# Substitutions in a minibinder against a Bacillota DUF7296 protein

The binder covered a surface made mostly of loops on its target, a DUF7296 family protein from Bacillota. This surface included a cysteine-rich loop, aromatic side chains and arginines.

Target sequence: MDRTINTKFFTFRQNNSGGYFIINDYVARFVIIEARDANEAISKAIKITKNYSQSCPCCGKRWNLRVNDNDGTDEPMVFNTKIKEKEHKSDFGCETIIYYYNGQKEKLWYKSGN

Starting binder, 74 residues: LEELLRRLGDLESIERFYRGLQRMRAFLKREYENRPDLSEEEKENYRERIRNYQKDIEETEEYLYKNFGYLPPQ

In silico complex, binder last:
């Protein structure tokens, strides 16, 4: 059976509102969502981030969930760049969480300067 | 901003600059929150300055990632 679902990766970043990032099992500095289009990615991002949002009069919203279809990439990216060397450590303190289209989730840490 | 980062050159210098940006934004935020005597015009000036530092912080993070493969820890 030749069935193909065309998906892209959409990267969402939280701002450092209040001087910190919220990092837990569900959100991190970056949240990357595999979806068929930008609207689906935005819908999923809203659900994922709804309990971890914050608005500060001086700093703005923690999550800017605006993407369009042209922002979608063929592989997970941060700053429109391939994800660099990564480590698998505890679920806390990760820099990126990837939500795959099939429902799987991957948590990534980037290596600090060495 | 990118030209300044290029002149700084190495990871340690750029990260030190980055931490300075964070300290300045934190200072401005504390002033905004702790000064009840600010006029609305003064409040807007603080918000604009804070947004500008936030923008510089994000650009510096992008530069560090693209050029050194490094995201500064919190």
């Amino acid at each position: 059976m030749d069935r193909t679902i065309n998906t892209k990766f959409f990267t969402f970043r939280q701002n450092n509102s209040g001087g910190y990032f919220i990092i837990n099992d569900y959100v991190a500095r970056f949240v990357i969502i595999e979806a068929r289009d930008a609207n689906e990615a935005i819908s999923k991002a809203i659900k994922i981030t709804k309990n971890y949002s914050q608005s500060c009069p001086c700093c703005g919203k923690r999550w800017n969930l605006r993407v369009n279809d042209n922002d979608g990439t063929d592989e997970p990216m941060v700053f429109n760049t391939k994800i660099k060397e990564k480590e698998h450590k505890s679920d806390f303190g990760c820099e990126t969480i990837i939500y795959y289209y099939n429902g799987q989730k991957e948590k990534l840490w980037y290596k600090s300067g060495n | 901003l990118e030209e300044l980062l290029r002149r700084l050159g190495d990871l340690e210098s750029i990260e030190r600059f980055y931490r300075g940006l964070q300290r300045m934004r934190a200072f401005l935020k504390r002033e905004y929150e702790n000064r009840p005597d600010l006029s609305e015009e003064e409040k807007e000036n603080y918000r604009e300055r804070i947004r500008n530092y936030q923008k510089d912080i994000e650009e510096t993070e992008e530069y560090l990632y693209k050029n050194f493969g490094y995201l500064p820890p919190q």

Binder helices 2 and 3 met target Cys58. Farther along, helix 3 paired glutamates with target Arg13 and Arg29 and covered target Phe79, while the tail reached target Phe21, Phe30 and Tyr110. Below, residues belong to the binder unless assigned to the target.

All structures and binding effects were computed, not measured.

## Mutant 1

Introducing Arg25→Met, Lys29→Ile, Glu58→Gln and Leu71→Phe increased predicted affinity. In the tail, Phe71 kept leucine's contacts and added target Phe79 and Glu95, suggesting that a ring suited this largely aromatic patch. On helix 2, Ile29 added target Gly18 to its cysteine contacts, while Met25 lost a hydrogen bond to the backbone of target Asn16. Gln58 traded its salt bridge for hydrogen bonds to target Arg13 and Asn15, and Gln54 gained one to target Asn16. No substitution was isolated, and the mutant became the working design.

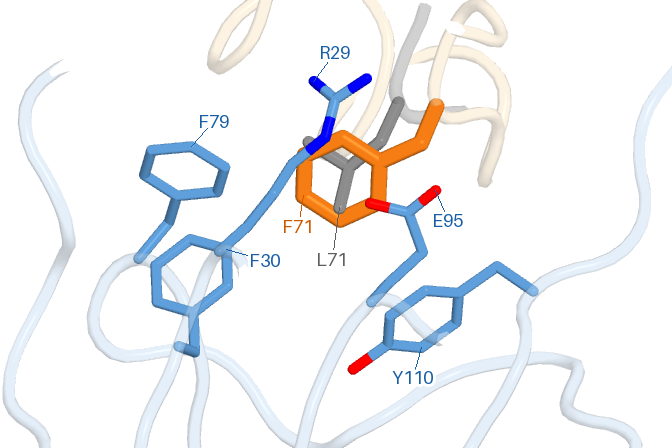
Leu71→Phe near target Phe30, Phe79 and Tyr110, with the old side chain gray, the new orange and target residues blue. These views use one predicted model apiece and draw its polar contacts as dashes; the text counts only contacts that most of the models share.

## Mutant 2

Against the working design, the Asp10→Ser, Gln22→Glu, Glu61→Asp mutant lost heavily on predicted affinity. It could not be placed reliably. Of the replaced residues, only Glu61 had made steady contacts, bridging to target Arg13 and Arg29, but contacts alone did not identify the cause.

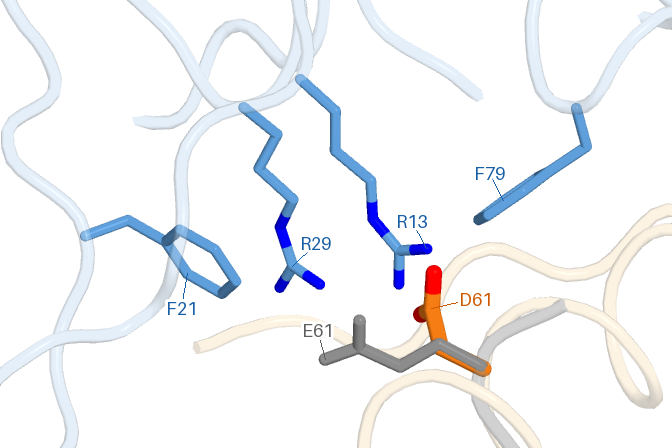
Glu61→Asp laid onto the earlier pose, near target Arg13 and Arg29.

## Mutant 3

The set Glu15→Gln, Gln54→Tyr, Glu62→Val was predicted to fall far short of the working design. No dependable complex emerged. Gln54 had hydrogen-bonded to target Asn16, Glu62 had rested against target Phe79, and Glu15 had been peripheral. Tyrosine may have been too bulky for the polar site.

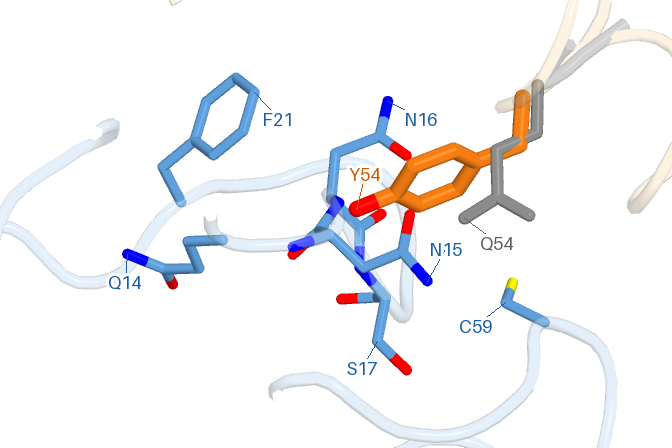
Gln54→Tyr laid onto the earlier pose, near target Asn16 and Cys59.

## Mutant 4

With Ile29→Met, Arg51→Val and Tyr70→Asn, one would expect much weaker binding than with the working design. Placement was uncertain. Ile29 had fitted against target Gly18, Cys58 and Cys59, Arg51 had grazed the cysteine loop, and Tyr70 had covered target Ser112. Flexible methionine and small asparagine perhaps filled those spaces poorly.

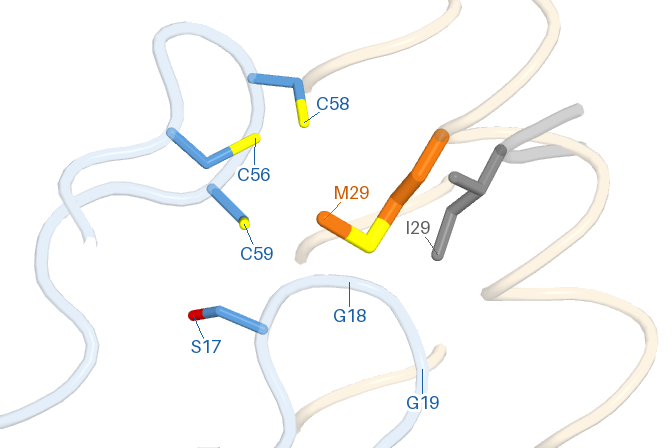
Ile29→Met near target Gly18, Cys58 and Cys59.

## Mutant 5

For Ile50→Met, Ile57→Glu and Glu61→Ile, binding was expected to fall sharply. Met50 still touched target Cys58, and Glu57 gained a hydrogen bond to target Asn16, though Gln58 lost one to target Asn15. Ile61 lay against target Phe21 and Phe79 but could not pair with the arginines. The new packing apparently failed to compensate for the lost salt bridges.

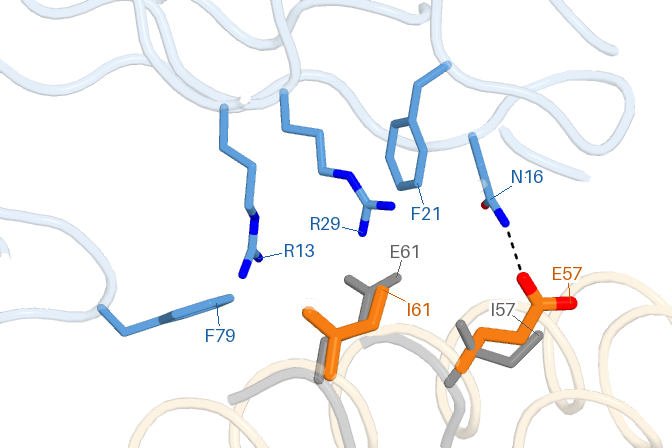
Glu61→Ile and Ile57→Glu near target Arg13, Asn16 and Arg29.

## Mutant 6

Introducing Tyr32→Lys, Glu61→Asp and Tyr70→Arg greatly decreased predicted affinity. The binding mode was unresolved. Alongside the shortened acid, flexible cations replaced rings that had covered target Cys58 and Ser112, plausibly sacrificing packing at both ends of the interface.

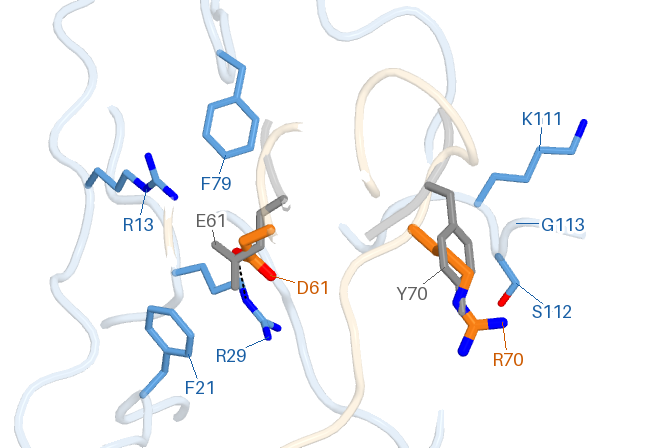
Glu61→Asp and Tyr70→Arg with target Arg13, Arg29 and Ser112.

## Mutant 7

Against the working design, the Ile29→Met, Gln58→Thr, Phe71→Tyr, Pro73→Ser mutant lost by a wide margin on computed affinity. Its position was unreliable. Threonine may have been too short for glutamine's reach to target Asn15, and tyrosine's hydroxyl may have been awkward among target Phe30, Phe79 and Tyr110. Pro73 had only brushed target Arg29.

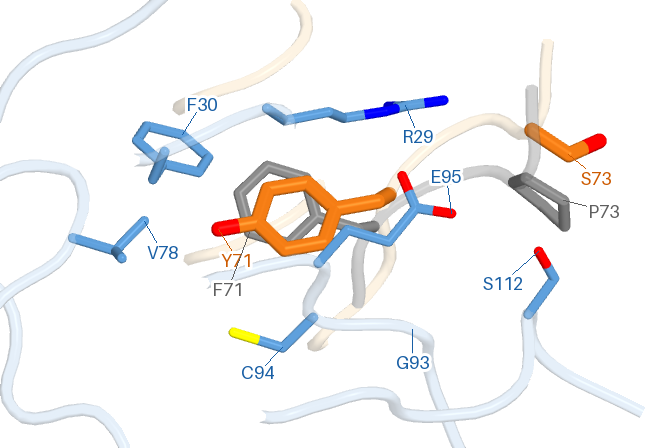
Phe71→Tyr and Pro73→Ser with target Arg29, Phe30 and Glu95.

## Mutant 8

The set Gln54→Val, Glu61→Trp, Tyr70→Leu greatly underperformed the working design in predicted binding. No convincing arrangement appeared. Valine could not reproduce glutamine's hydrogen bond to target Asn16, nor tryptophan the salt bridges to target Arg13 and Arg29, so lost polar pairing was a likely cause.

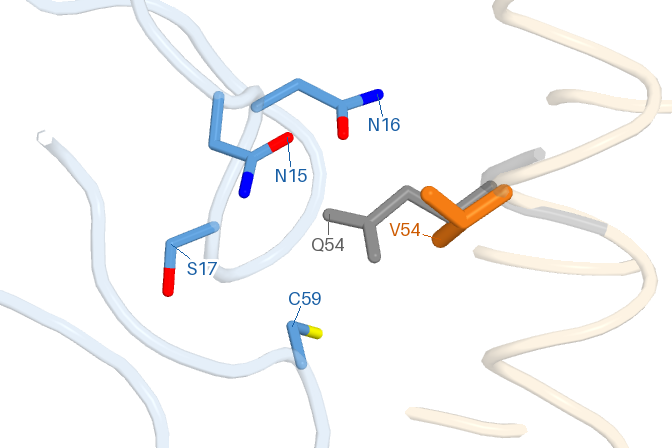
Gln54→Val laid onto the earlier pose, near target Asn15 and Asn16.

## Mutant 9

One would expect the Tyr18→Ile, Tyr65→Glu, Lys66→Ala, Gln74→Phe mutant to bind far more weakly than the working design. It had no trustworthy placement. Tyr65 had spanned target Val78, Phe79, Thr81, Lys84 and Tyr110, a surface glutamate probably covered poorly. Alanine also removed a chain that had leaned on target Phe79.

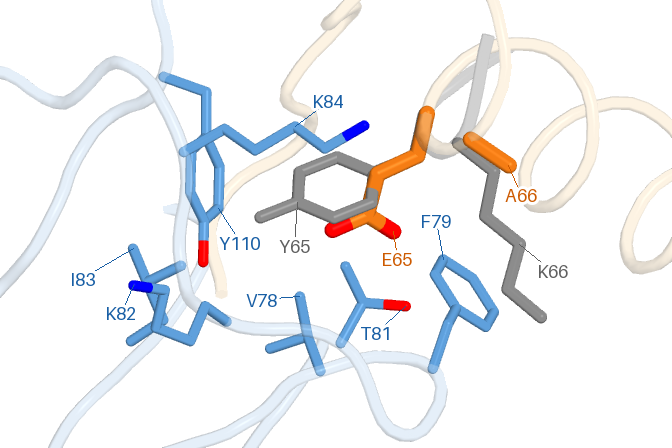
Tyr65→Glu and Lys66→Ala laid onto the earlier pose, near target Phe79 and Lys84.

## Mutant 10

For Glu62→Lys, Phe71→Tyr, Pro73→Tyr and Gln74→Thr, modelled binding fell steeply. The complex was poorly defined. The charge reversed beside target Phe79, and the tail, which had contacted target Phe21 and Phe30, lost a stiffening proline amid other changes. Either region could have been responsible.

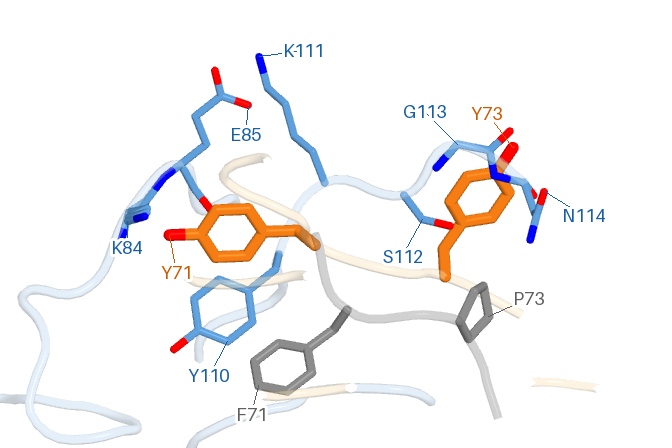
Phe71→Tyr and Pro73→Tyr laid onto the earlier pose, with target Tyr110 and Ser112.

## Mutant 11

Introducing Gln54→Leu, Gln58→Thr and Lys66→Tyr strongly decreased predicted affinity. No clear orientation emerged. The glutamines had hydrogen-bonded to target Asn16 and Asn15, respectively, which nonpolar leucine and short threonine probably could not sustain. Tyrosine also added bulk beside target Phe79.

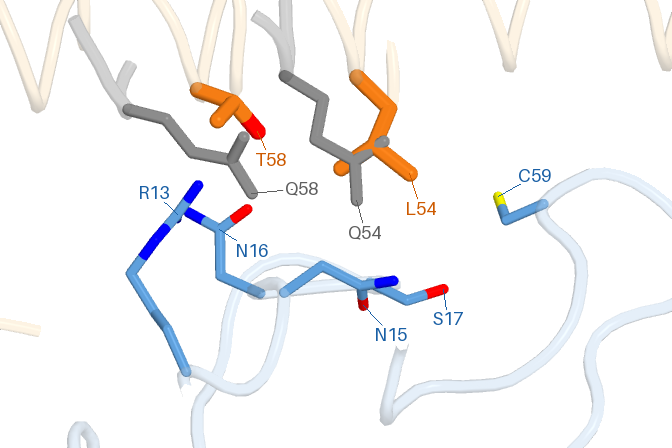
Gln54→Leu and Gln58→Thr with target Arg13, Asn15 and Asn16.

## Mutant 12

Against the working design, the Tyr46→Ile, Arg47→Lys, Glu61→Asp mutant won on predicted affinity. Asp61 kept the salt bridge to target Arg29, gave up target Arg13 and touched target Phe79. Lys47 retained target Cys58, and position 46 remained without steady contact. Elsewhere, Tyr18 gained a hydrogen bond to target Arg29 and Gln54 to the backbone of target Cys59, while Gln58 lost one to target Asn15, suggesting that the helices had resettled.

Asp61 had also appeared in mutants 2 and 6, so the accompanying substitutions evidently mattered. This mutant became the working design.

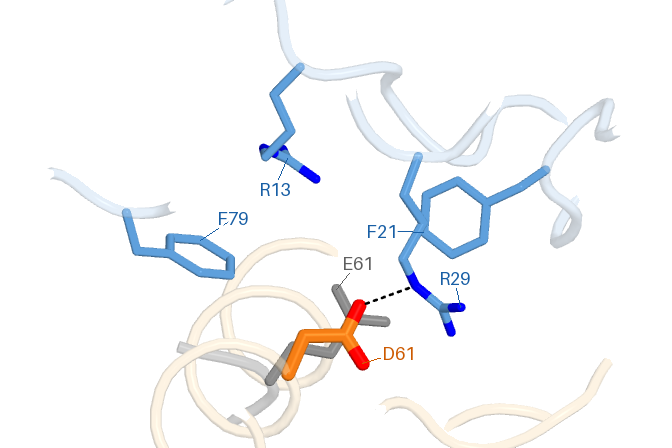
Glu61→Asp near target Arg13, Arg29 and Phe79.

## Mutant 13

The set Ile50→Leu, Gln58→Asn, Phe71→Glu, Gln74→Met stood far below the working design in predicted binding. Its placement was doubtful. Glutamate replaced a ring nestled against target Phe30, Phe79 and Glu95, possibly adding repulsion to lost packing. Asparagine also shortened the reach toward target Arg13.

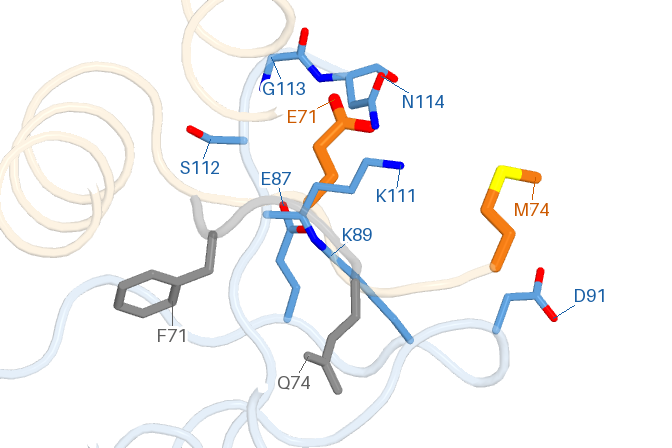
Phe71→Glu and Gln74→Met laid onto the earlier pose, with target Lys111 and Ser112.

## Mutant 14

With Ile29→Val, Tyr32→Phe and Phe71→Trp, one would expect far weaker binding than with the working design. Val29 and Phe32 both kept target Cys58, but valine lost target Gly18 and Cys59. Trp71 lay against target Glu95 and Tyr110, leaving target Arg29, Phe30 and Phe79. Shape seemed to matter beyond hydrophobicity.

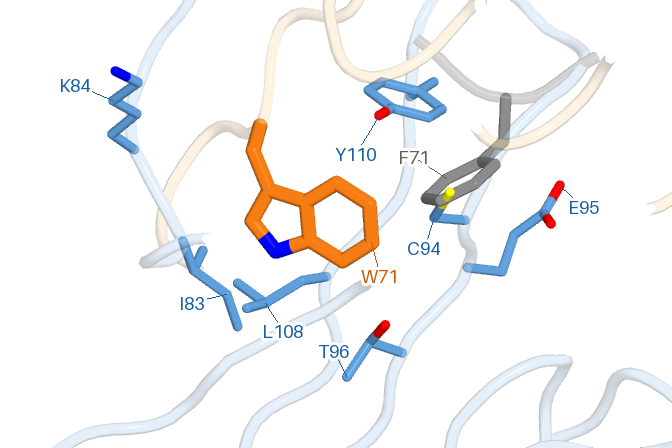
Phe71→Trp near target Glu95 and Tyr110, with the old binder laid onto the new pose.

## Mutant 15

For Gln58→Lys, Asp61→Glu and Glu62→Asp, binding was expected to drop greatly. The geometry was uncertain. Glu61 had been accommodated earlier, so suspicion fell on placing a cation beside target Arg13 or shortening residue 62 against target Phe79.

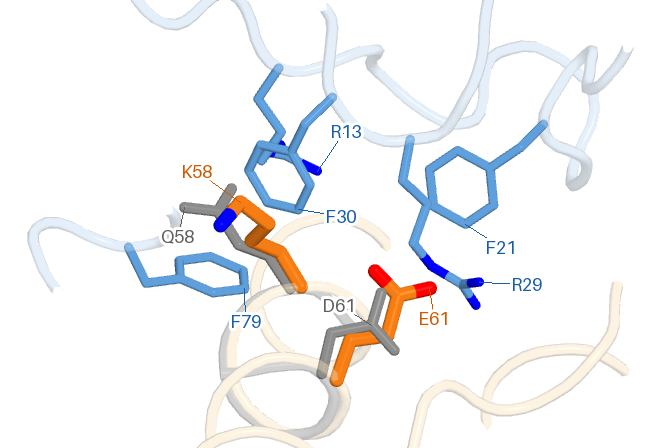
Gln58→Lys and Asp61→Glu laid onto the earlier pose, near target Arg13 and Arg29.

## Mutant 16

Introducing Gln54→Asn, Glu62→Gln and Phe71→Ser sharply decreased predicted affinity. No reliable complex resulted. Serine probably left the patch at target Phe30 and Phe79 uncovered, and asparagine may have fallen short of glutamine's hydrogen-bond partners, target Asn15, Asn16 and Cys59.

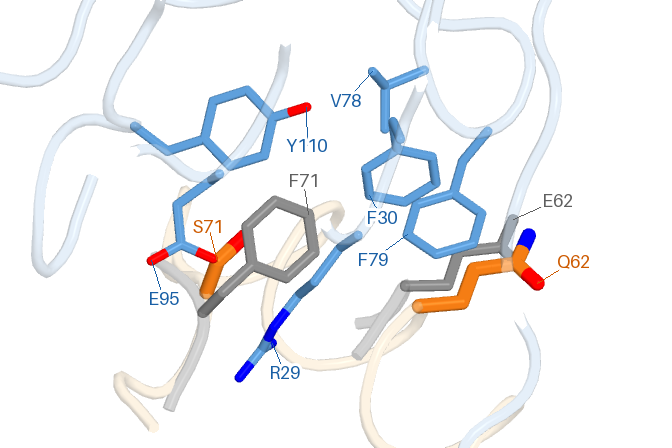
Phe71→Ser and Glu62→Gln with target Phe30 and Phe79.

## Mutant 17

Against the working design, the Leu11→Pro, Glu33→Leu, Glu48→Arg mutant won on predicted affinity. Pro11 lost a glancing approach to target Ser112 and Gly113, Leu33 just reached target Pro57, and Arg48 made no steady contact. Gln58 and Lys66 gained packing against target Phe79, while Tyr18 lost its hydrogen bond. The substituted residues' own contacts did not explain the gain. All three substitutions were kept.

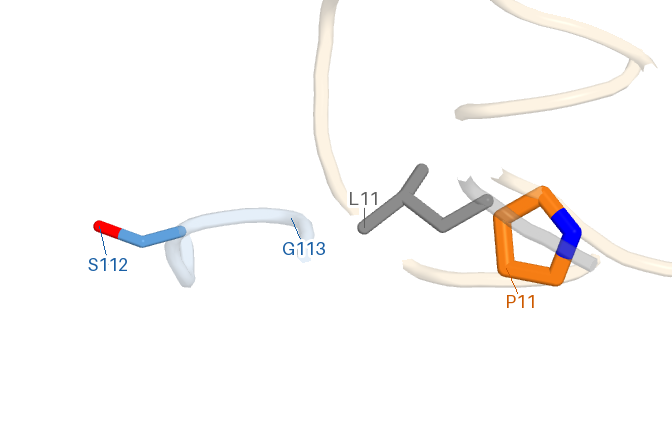
Leu11→Pro near target Ser112 and Gly113.

## The final design and what the target wants

Mutant 17, which also carried the substitutions of mutants 1 and 12, was best overall, with a confidently modelled interface and far better predicted binding than the start.

Final sequence: LEELLRRLGDPESIERFYRGLQRMMAFLIREYLNRPDLSEEEKENIKRRIRNYQKDIQETDEYLYKNFGYFPPQ

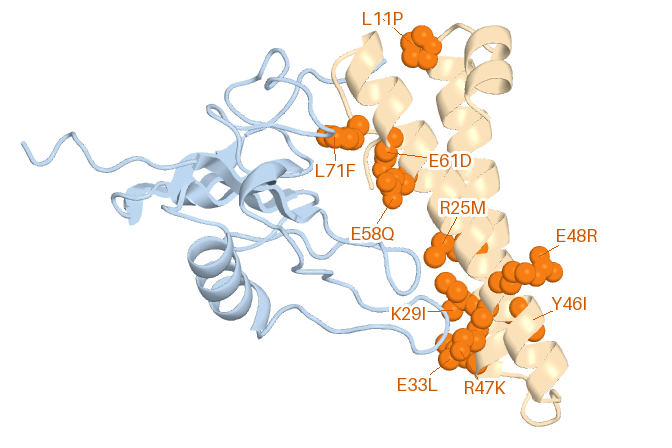
The final complex, with the target pale blue, the binder pale orange and side chains differing from the start as orange spheres.

Because substitutions always came in groups, preferences at single positions are inferences. The predictions favored nonpolar packing around target Cys58 and Cys59, supplied by Ile29, Tyr32, Ile50 and the chain of Lys47. Along helix 3, they favored long, neutral hydrogen-bonding side chains, Gln54 and Gln58, facing target Asn16 and Arg13, and an acid at 61 facing target Arg29. Around target Phe79, they favored the rings of Tyr65 and Phe71, supported by Glu62 and Lys66, with Tyr70 and Gln74 extending the tail's contacts.

They disfavored sets that replaced either helix 3 glutamine, made position 61 hydrophobic, reshaped Ile29, removed the rings at 65 or 70, or exchanged Phe71, even for another aromatic residue.